User: The target is acylphosphatase from Hyphomicrobiales.

Target sequence: MSSKLATRLLIRGRVQSVGYRAWFAAEAERRRLTGWVRNRRDGSVEALILAPAETLHDLIEASRSGPPAARVTEVAFSEEDVQESEAGPGFDVRPTA

Starting minibinder: DNNGAGPTYVFIPKDDELGRLILSLQIAIAMFLATQRMLERAIREGDEERARELRERLRMVRRIIRKYARKVIEEIRRERQQ

Expert: All structures and binding outcomes here come from computation, not experiment.

User: What happens if we mutate the binder's alanine 5 to lysine, isoleucine 12 to proline, arginine 50 to methionine and methionine 60 to valine?

Expert: Predicted binding is stronger, so this design becomes the template. In the second helix, Val60 settles against target Ala53 and Glu54, which methionine only grazed. Met50 gives up a salt bridge to target Asp81, and loop residues Lys5 and Pro12 make no lasting contact. Valine's compact fit may help, but no mutation is isolated.

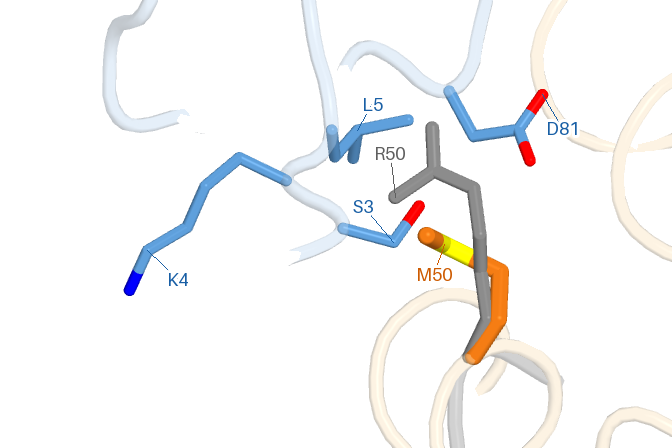
Arginine 50 (gray, overlaid on the new pose) to methionine (orange), beside target Ser3, Lys4, Leu5 and Asp81 (blue). Each close-up shows one of several predicted models, with close polar atoms joined by dashes; some don't hold up in repeat predictions, and the text doesn't count them.

User: How about alanine 30 to glycine, isoleucine 43 to glutamate, methionine 50 to arginine and arginine 57 to isoleucine?

Expert: It ranks far worse, with no reliable placement on the target. In the template, second-helix Arg57 lies against target Leu5 and Ala53, hydrogen-bonds to Ala51's backbone and forms a salt bridge with Glu79. Isoleucine can make neither polar link. Glycine may also loosen the first helix where Ala30 meets target Phe77.

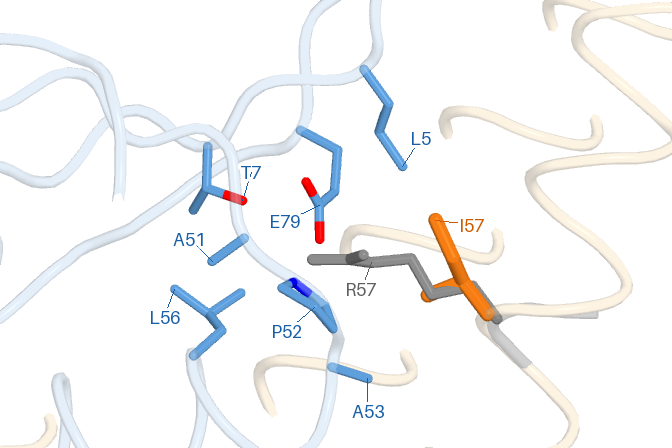
Arginine 57 to isoleucine, overlaid on the template's pose near target Leu5, Ala51, Ala53 and Glu79.

User: And arginine 20 to tryptophan with methionine 50 to glutamine?

Expert: Predicted binding is much weaker. Trp20, in the first helix, gains contact with target Arg64, while Gln50 only skims the target, as methionine did. The binder shifts, pairing its strand differently and losing contacts with target Ala53 and Leu56. Accommodating the bulky ring may cost more than it brings.

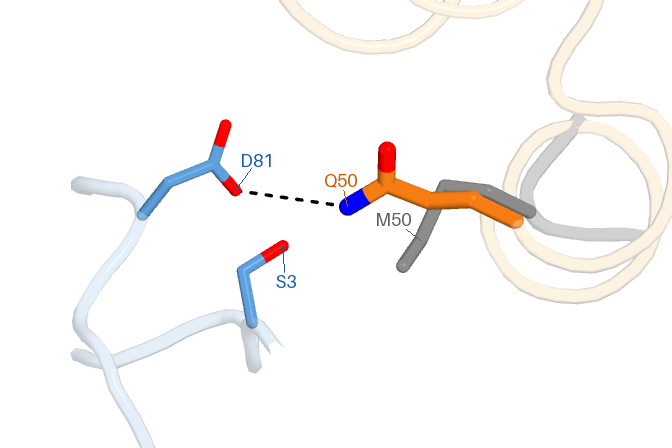
Methionine 50 to glutamine near target Ser3 and Asp81, with the old binder overlaid on the new pose.

User: What about valine 10 to phenylalanine, isoleucine 27 to serine, leucine 54 to methionine and arginine 57 to asparagine?

Expert: This design ranks far worse and has no dependable pose. Small, polar serine would poorly replace Ile27 against target His57, Ile60 and Glu61, and asparagine lacks Arg57's reach and charge. Either loss could matter.

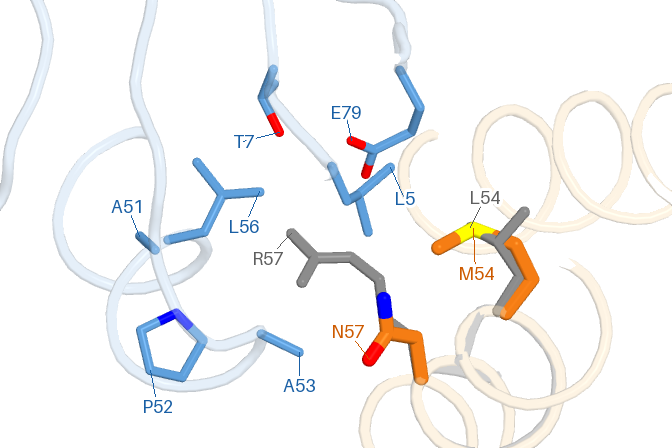
Arginine 57 to asparagine and leucine 54 to methionine, overlaid on the template's pose near target Leu5, Ala53 and Glu79.

User: Suppose we change phenylalanine 11 to alanine, alanine 34 to valine, arginine 41 to lysine and tyrosine 68 to leucine?

Expert: Predicted binding is essentially unchanged, and the template stays. The pose shifts, and first-helix Val34 rests against target Phe77 and Glu79, where alanine hardly reached. However, Lys41 loses the salt bridge to target Asp81, and Leu68 keeps little of tyrosine's contact with target His57. Gains and losses may cancel.

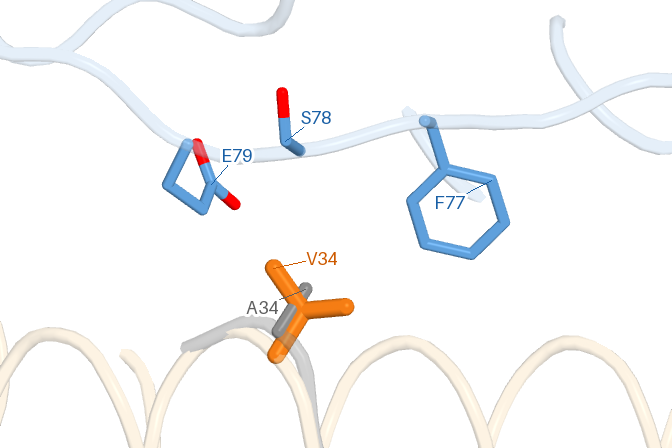
Alanine 34 to valine, beside target Phe77, Ser78 and Glu79.

User: What do alanine 28 to proline and arginine 57 to lysine do?

Expert: Predicted binding is sharply reduced. Lys57 keeps the salt bridge to target Glu79 but loses the Ala51 hydrogen bond and Leu5 contact, suggesting that charge alone is insufficient. Pro28 meets target His57, but proline lacks a backbone NH and may distort the first helix.

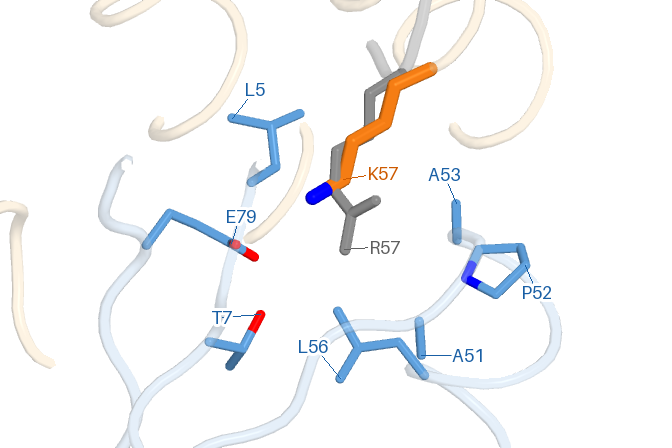
Arginine 57 to lysine, near target Leu5, Ala51, Ala53 and Glu79.

User: And leucine 54 to phenylalanine with arginine 57 to glutamate?

Expert: The pair ranks far worse, and no convincing complex emerges. Glutamate would put a negative charge near target Glu79, probably turning attraction into repulsion. Phenylalanine might also crowd target Leu5, which Leu54 touches.

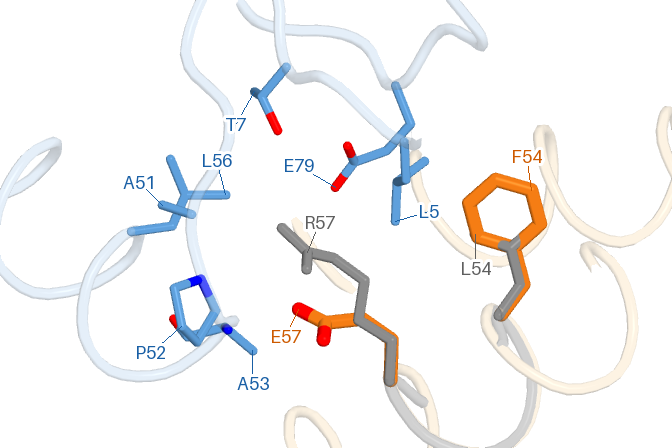
Arginine 57 to glutamate and leucine 54 to phenylalanine, overlaid on the template's pose near target Leu5 and Glu79.

User: What if we change both methionine 50 and arginine 57 to tryptophan?

Expert: Predicted binding is far weaker. The binder moves to another surface, with Trp50 near target Arg21 and Ala22, and Trp57 against target Trp23, Pro67 and Pro68. These hydrophobic contacts apparently cannot replace the original site, where tryptophan could not supply arginine's salt bridge.

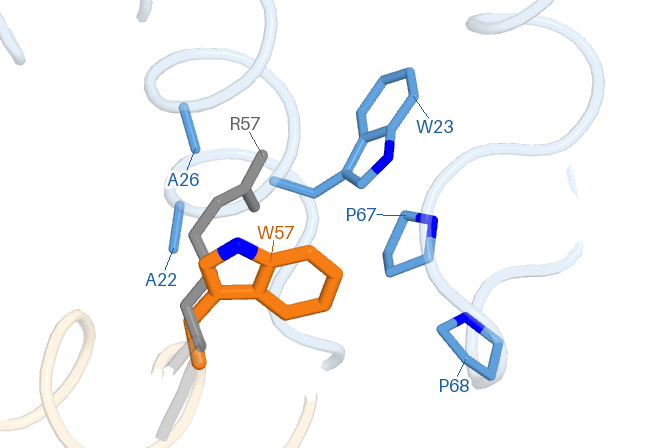
Arginine 57 to tryptophan near target Ala22, Trp23, Pro67 and Pro68, with the old binder overlaid on the new pose.

User: How do leucine 23 to glutamine and alanine 34 to glutamine fare?

Expert: Predicted binding is improved, and both enter the template. Gln34 reaches the target's strand, hydrogen-bonding to the backbone of Phe77 and Glu79. An amide can both donate and accept, which suits an exposed strand edge. Gln23, earlier in the same helix, keeps leucine's contact with target Arg64 and adds a hydrogen bond. Either or both could account for the gain.

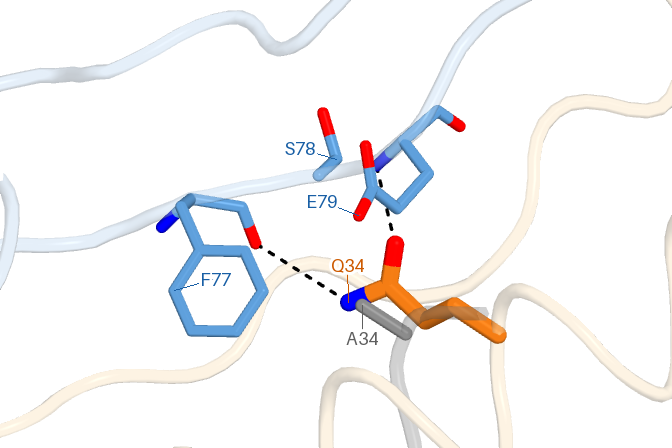
Alanine 34 to glutamine, beside target Phe77, Ser78 and Glu79.

User: What about tyrosine 9 to phenylalanine, glutamine 34 to alanine, arginine 57 to lysine and isoleucine 64 to methionine?

Expert: It ranks far worse. Phe9 preserves the strand pairing with target Phe77, and Met64 adds contact with target Ala53. But Ala34 cannot bond to the target's strand, and Lys57 again misses the backbone of target Ala51. Those lost hydrogen bonds are the likeliest cause.

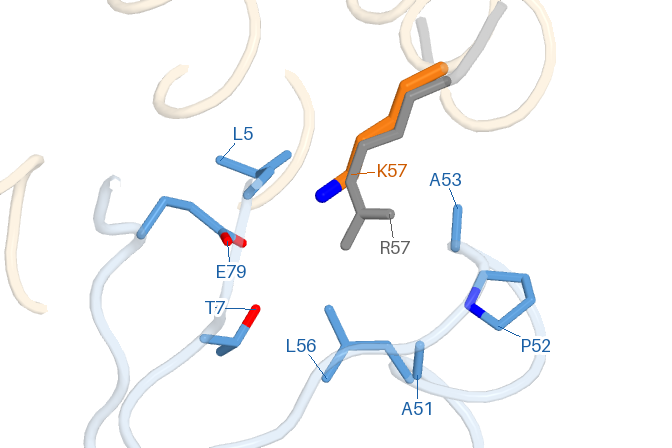
Arginine 57 to lysine, beside target Leu5, Ala51, Ala53 and Glu79.

User: And methionine 31 to tryptophan with glutamate 53 to tryptophan?

Expert: Predicted binding is greatly reduced. Trp31 keeps methionine's contacts with target Ala53, Leu56, His57 and Phe77, even adding a hydrogen bond to Glu79, while the binder's Trp53 stays off the interface. Yet the backbone pairing with target Val75 and Phe77 disappears. The rigid ring may fit this pocket only at the strand's expense.

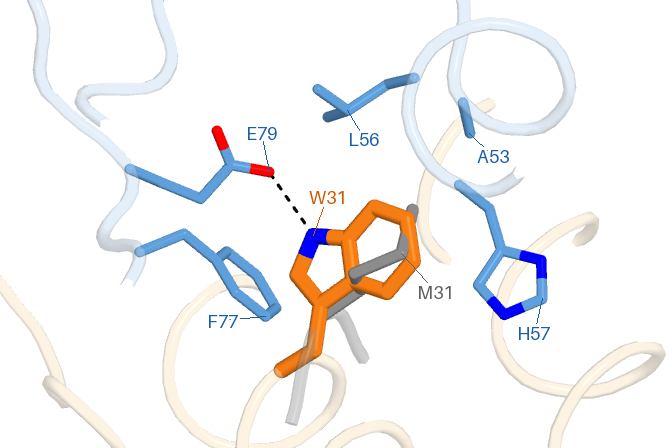
Methionine 31 to tryptophan, among target Ala53, Leu56, His57, Phe77 and Glu79.

User: What comes of threonine 35 to asparagine and arginine 41 to tyrosine?

Expert: Predicted binding is stronger, making this the new template. First-helix Asn35 hydrogen-bonds to target Glu79, which threonine only brushed, while Tyr41 abandons the salt bridge to target Asp81. The binder's strand also slips, so Thr8 and Val10 now pair with target Phe77 and Val75. The new bond or the new register may outweigh the lost bridge.

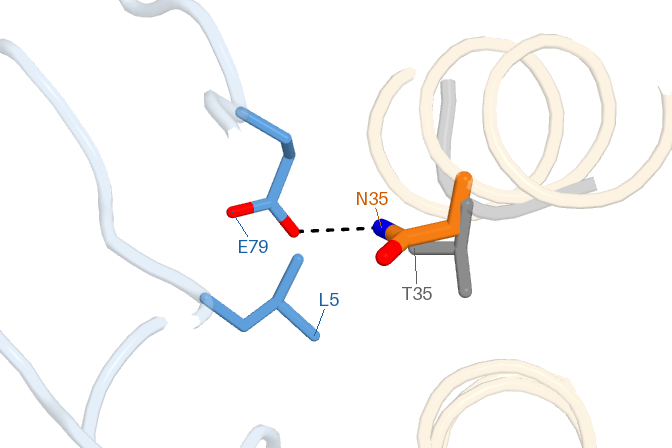
Threonine 35 to asparagine, near target Leu5 and Glu79.

User: How about valine 10 to methionine and serine 24 to aspartate?

Expert: This ranks far worse, without a trustworthy pose. Val10 sits against target Arg64, Val75 and Phe77, and its branched shape suits a strand better than methionine's. First-helix Ser24 hydrogen-bonds to target Glu61, which aspartate would probably repel.

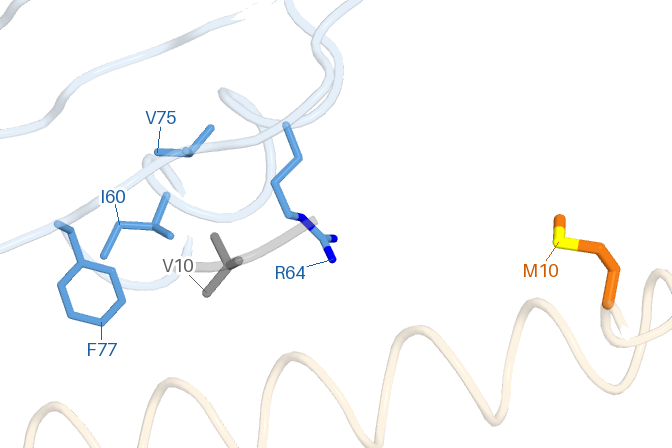
Valine 10 to methionine, overlaid on the template's pose near target Ile60, Arg64, Val75 and Phe77.

User: And glutamine 34 to alanine with isoleucine 73 to alanine?

Expert: Predicted binding is weaker. Ala34 loses the hydrogen bonds to the target's backbone, and the binder's Thr8 no longer pairs with target Phe77. Position 73 lies outside the interface, which points toward Gln34, though an effect on the binder's fold remains possible.

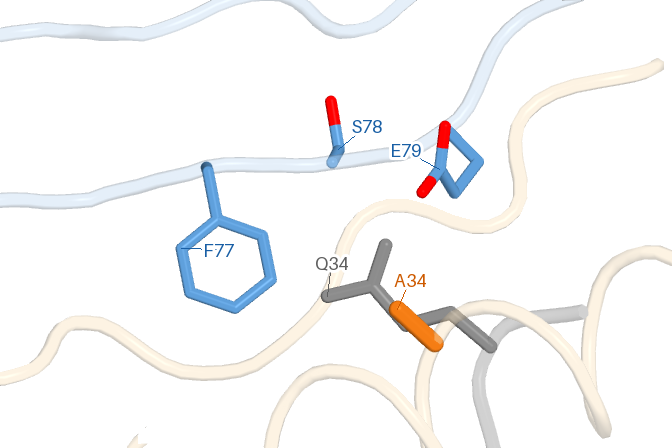
Glutamine 34 to alanine, beside target Phe77, Ser78 and Glu79.

User: What about proline 7 to glutamine, glutamine 23 to leucine, glutamine 34 to alanine and lysine 71 to leucine?

Expert: The design ranks worse. Leu23 leans on target Arg64 and Leu71 stays clear of the target, but Gln7 loses proline's contact with target Ala76. Ala34 touches target Phe77 without hydrogen bonding, and Thr8's pairing goes again, consistent with Gln34 steadying this edge.

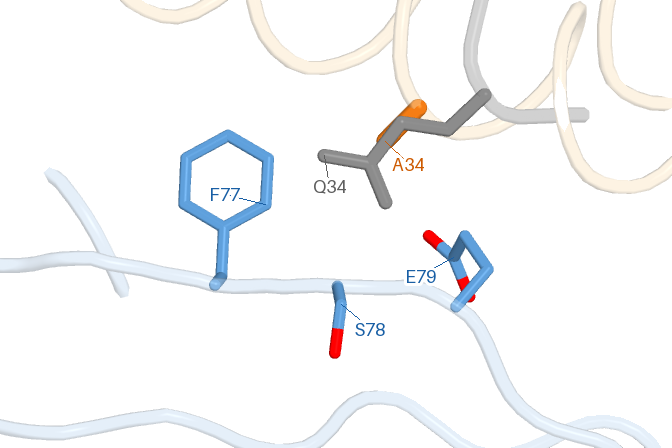
Glutamine 34 to alanine, near target Phe77, Ser78 and Glu79.

User: Suppose we change tyrosine 9 to phenylalanine, isoleucine 27 to leucine, alanine 30 to tyrosine and glutamate 49 to aspartate?

Expert: Predicted binding is much weaker. Leu27 and Tyr30 keep their predecessors' target partners, and Asp49 has none. The strand rearranges, though, with Phe9 bonding to target Val75 and Thr8 leaving target Phe77. Tyrosine's bulk at 30 may crowd it out.

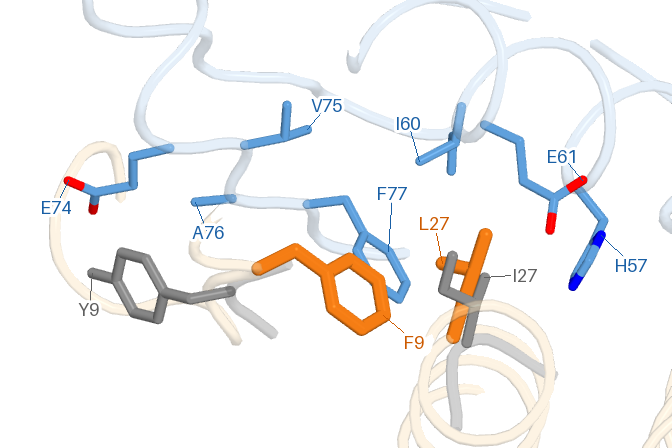
Isoleucine 27 to leucine and tyrosine 9 to phenylalanine, near target His57, Ile60, Val75 and Phe77.

User: And isoleucine 27 to valine with methionine 38 to glutamine?

Expert: Predicted binding is reduced. The smaller Val27 still meets target His57, Ile60 and Phe77. First-helix Gln38 keeps only target Glu79, whereas methionine also covered Leu5, Glu80 and Asp81. The binder's strand loses contact with target Phe77 too, so thinner hydrophobic packing is a plausible cause.

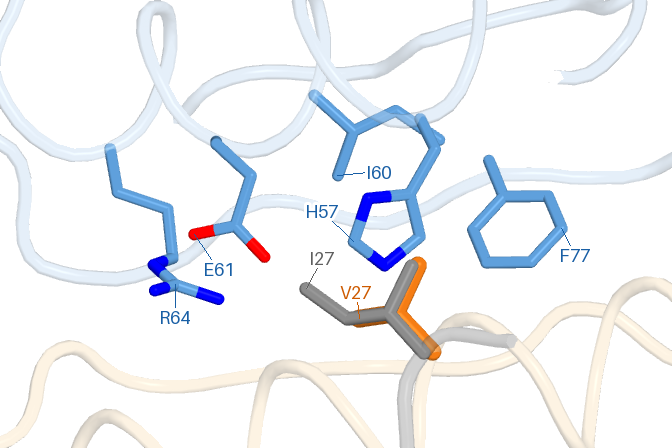
Isoleucine 27 to valine, among target His57, Ile60, Glu61, Arg64 and Phe77.

User: What about valine 10 to asparagine, asparagine 35 to histidine, methionine 38 to arginine and leucine 54 to tryptophan?

Expert: It ranks far worse. Arg38 gains a salt bridge to target Asp81 but leaves Leu5, which Trp54 still touches. His35 loses the hydrogen bond to target Glu79, and Asn10 gives up valine's packing and pairing with target Val75. The new bridge apparently cannot repay these losses.

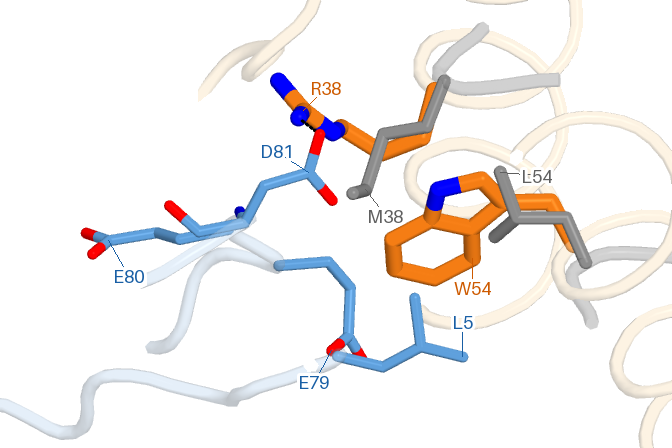
Methionine 38 to arginine and leucine 54 to tryptophan, near target Leu5, Glu79, Glu80 and Asp81.

User: Which design is best overall?

Expert: The template that gained Asn35 and Tyr41 ranks far better than the start, with a confidently predicted interface. It also carries Lys5, Pro12, Gln23, Gln34, Met50 and Val60.

Its sequence: DNNGKGPTYVFPPKDDELGRLIQSLQIAIAMFLQNQRMLEYAIREGDEEMARELRERLRVVRRIIRKYARKVIEEIRRERQQ

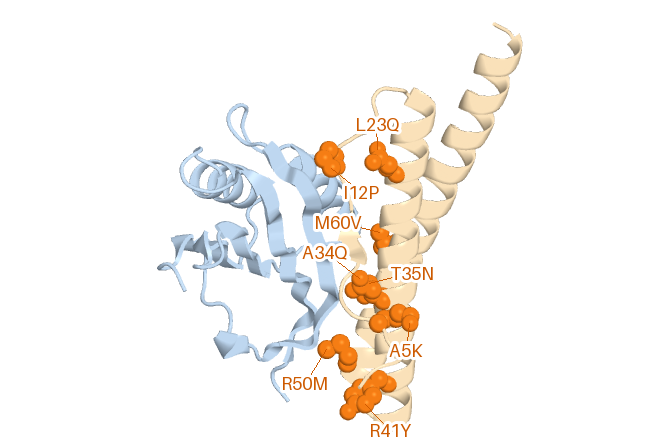
The final complex, with the target pale blue, the binder pale orange and side chains that differ from the start as orange spheres.

User: What does this target want from a binder?

Expert: The predictions favor a strand paired with target Val75 and Phe77, through binder Thr8 and Val10, beside hydrophobic side chains of moderate size. Binder Ile27, Ala30 and Met31 cover the patch around target Leu56, His57, Ile60 and Phe77, Met38 and Leu54 cover target Leu5, and Val60 meets target Ala53.

Around that core, they favor polar groups on the binder: Gln34 for the target's strand backbone, Asn35 for Glu79, Ser24 for Glu61, and Arg57 for both Glu79 and the Ala51 backbone. Every design replacing Arg57 ranks far worse, although mutations always come in groups, so individual roles are inferred.

They disfavor acids facing target Glu61 or Glu79, large rings at binder positions 30 and 31, proline or glycine within the first helix, and trading strand pairing or hydrophobic cover for a salt bridge to target Asp81.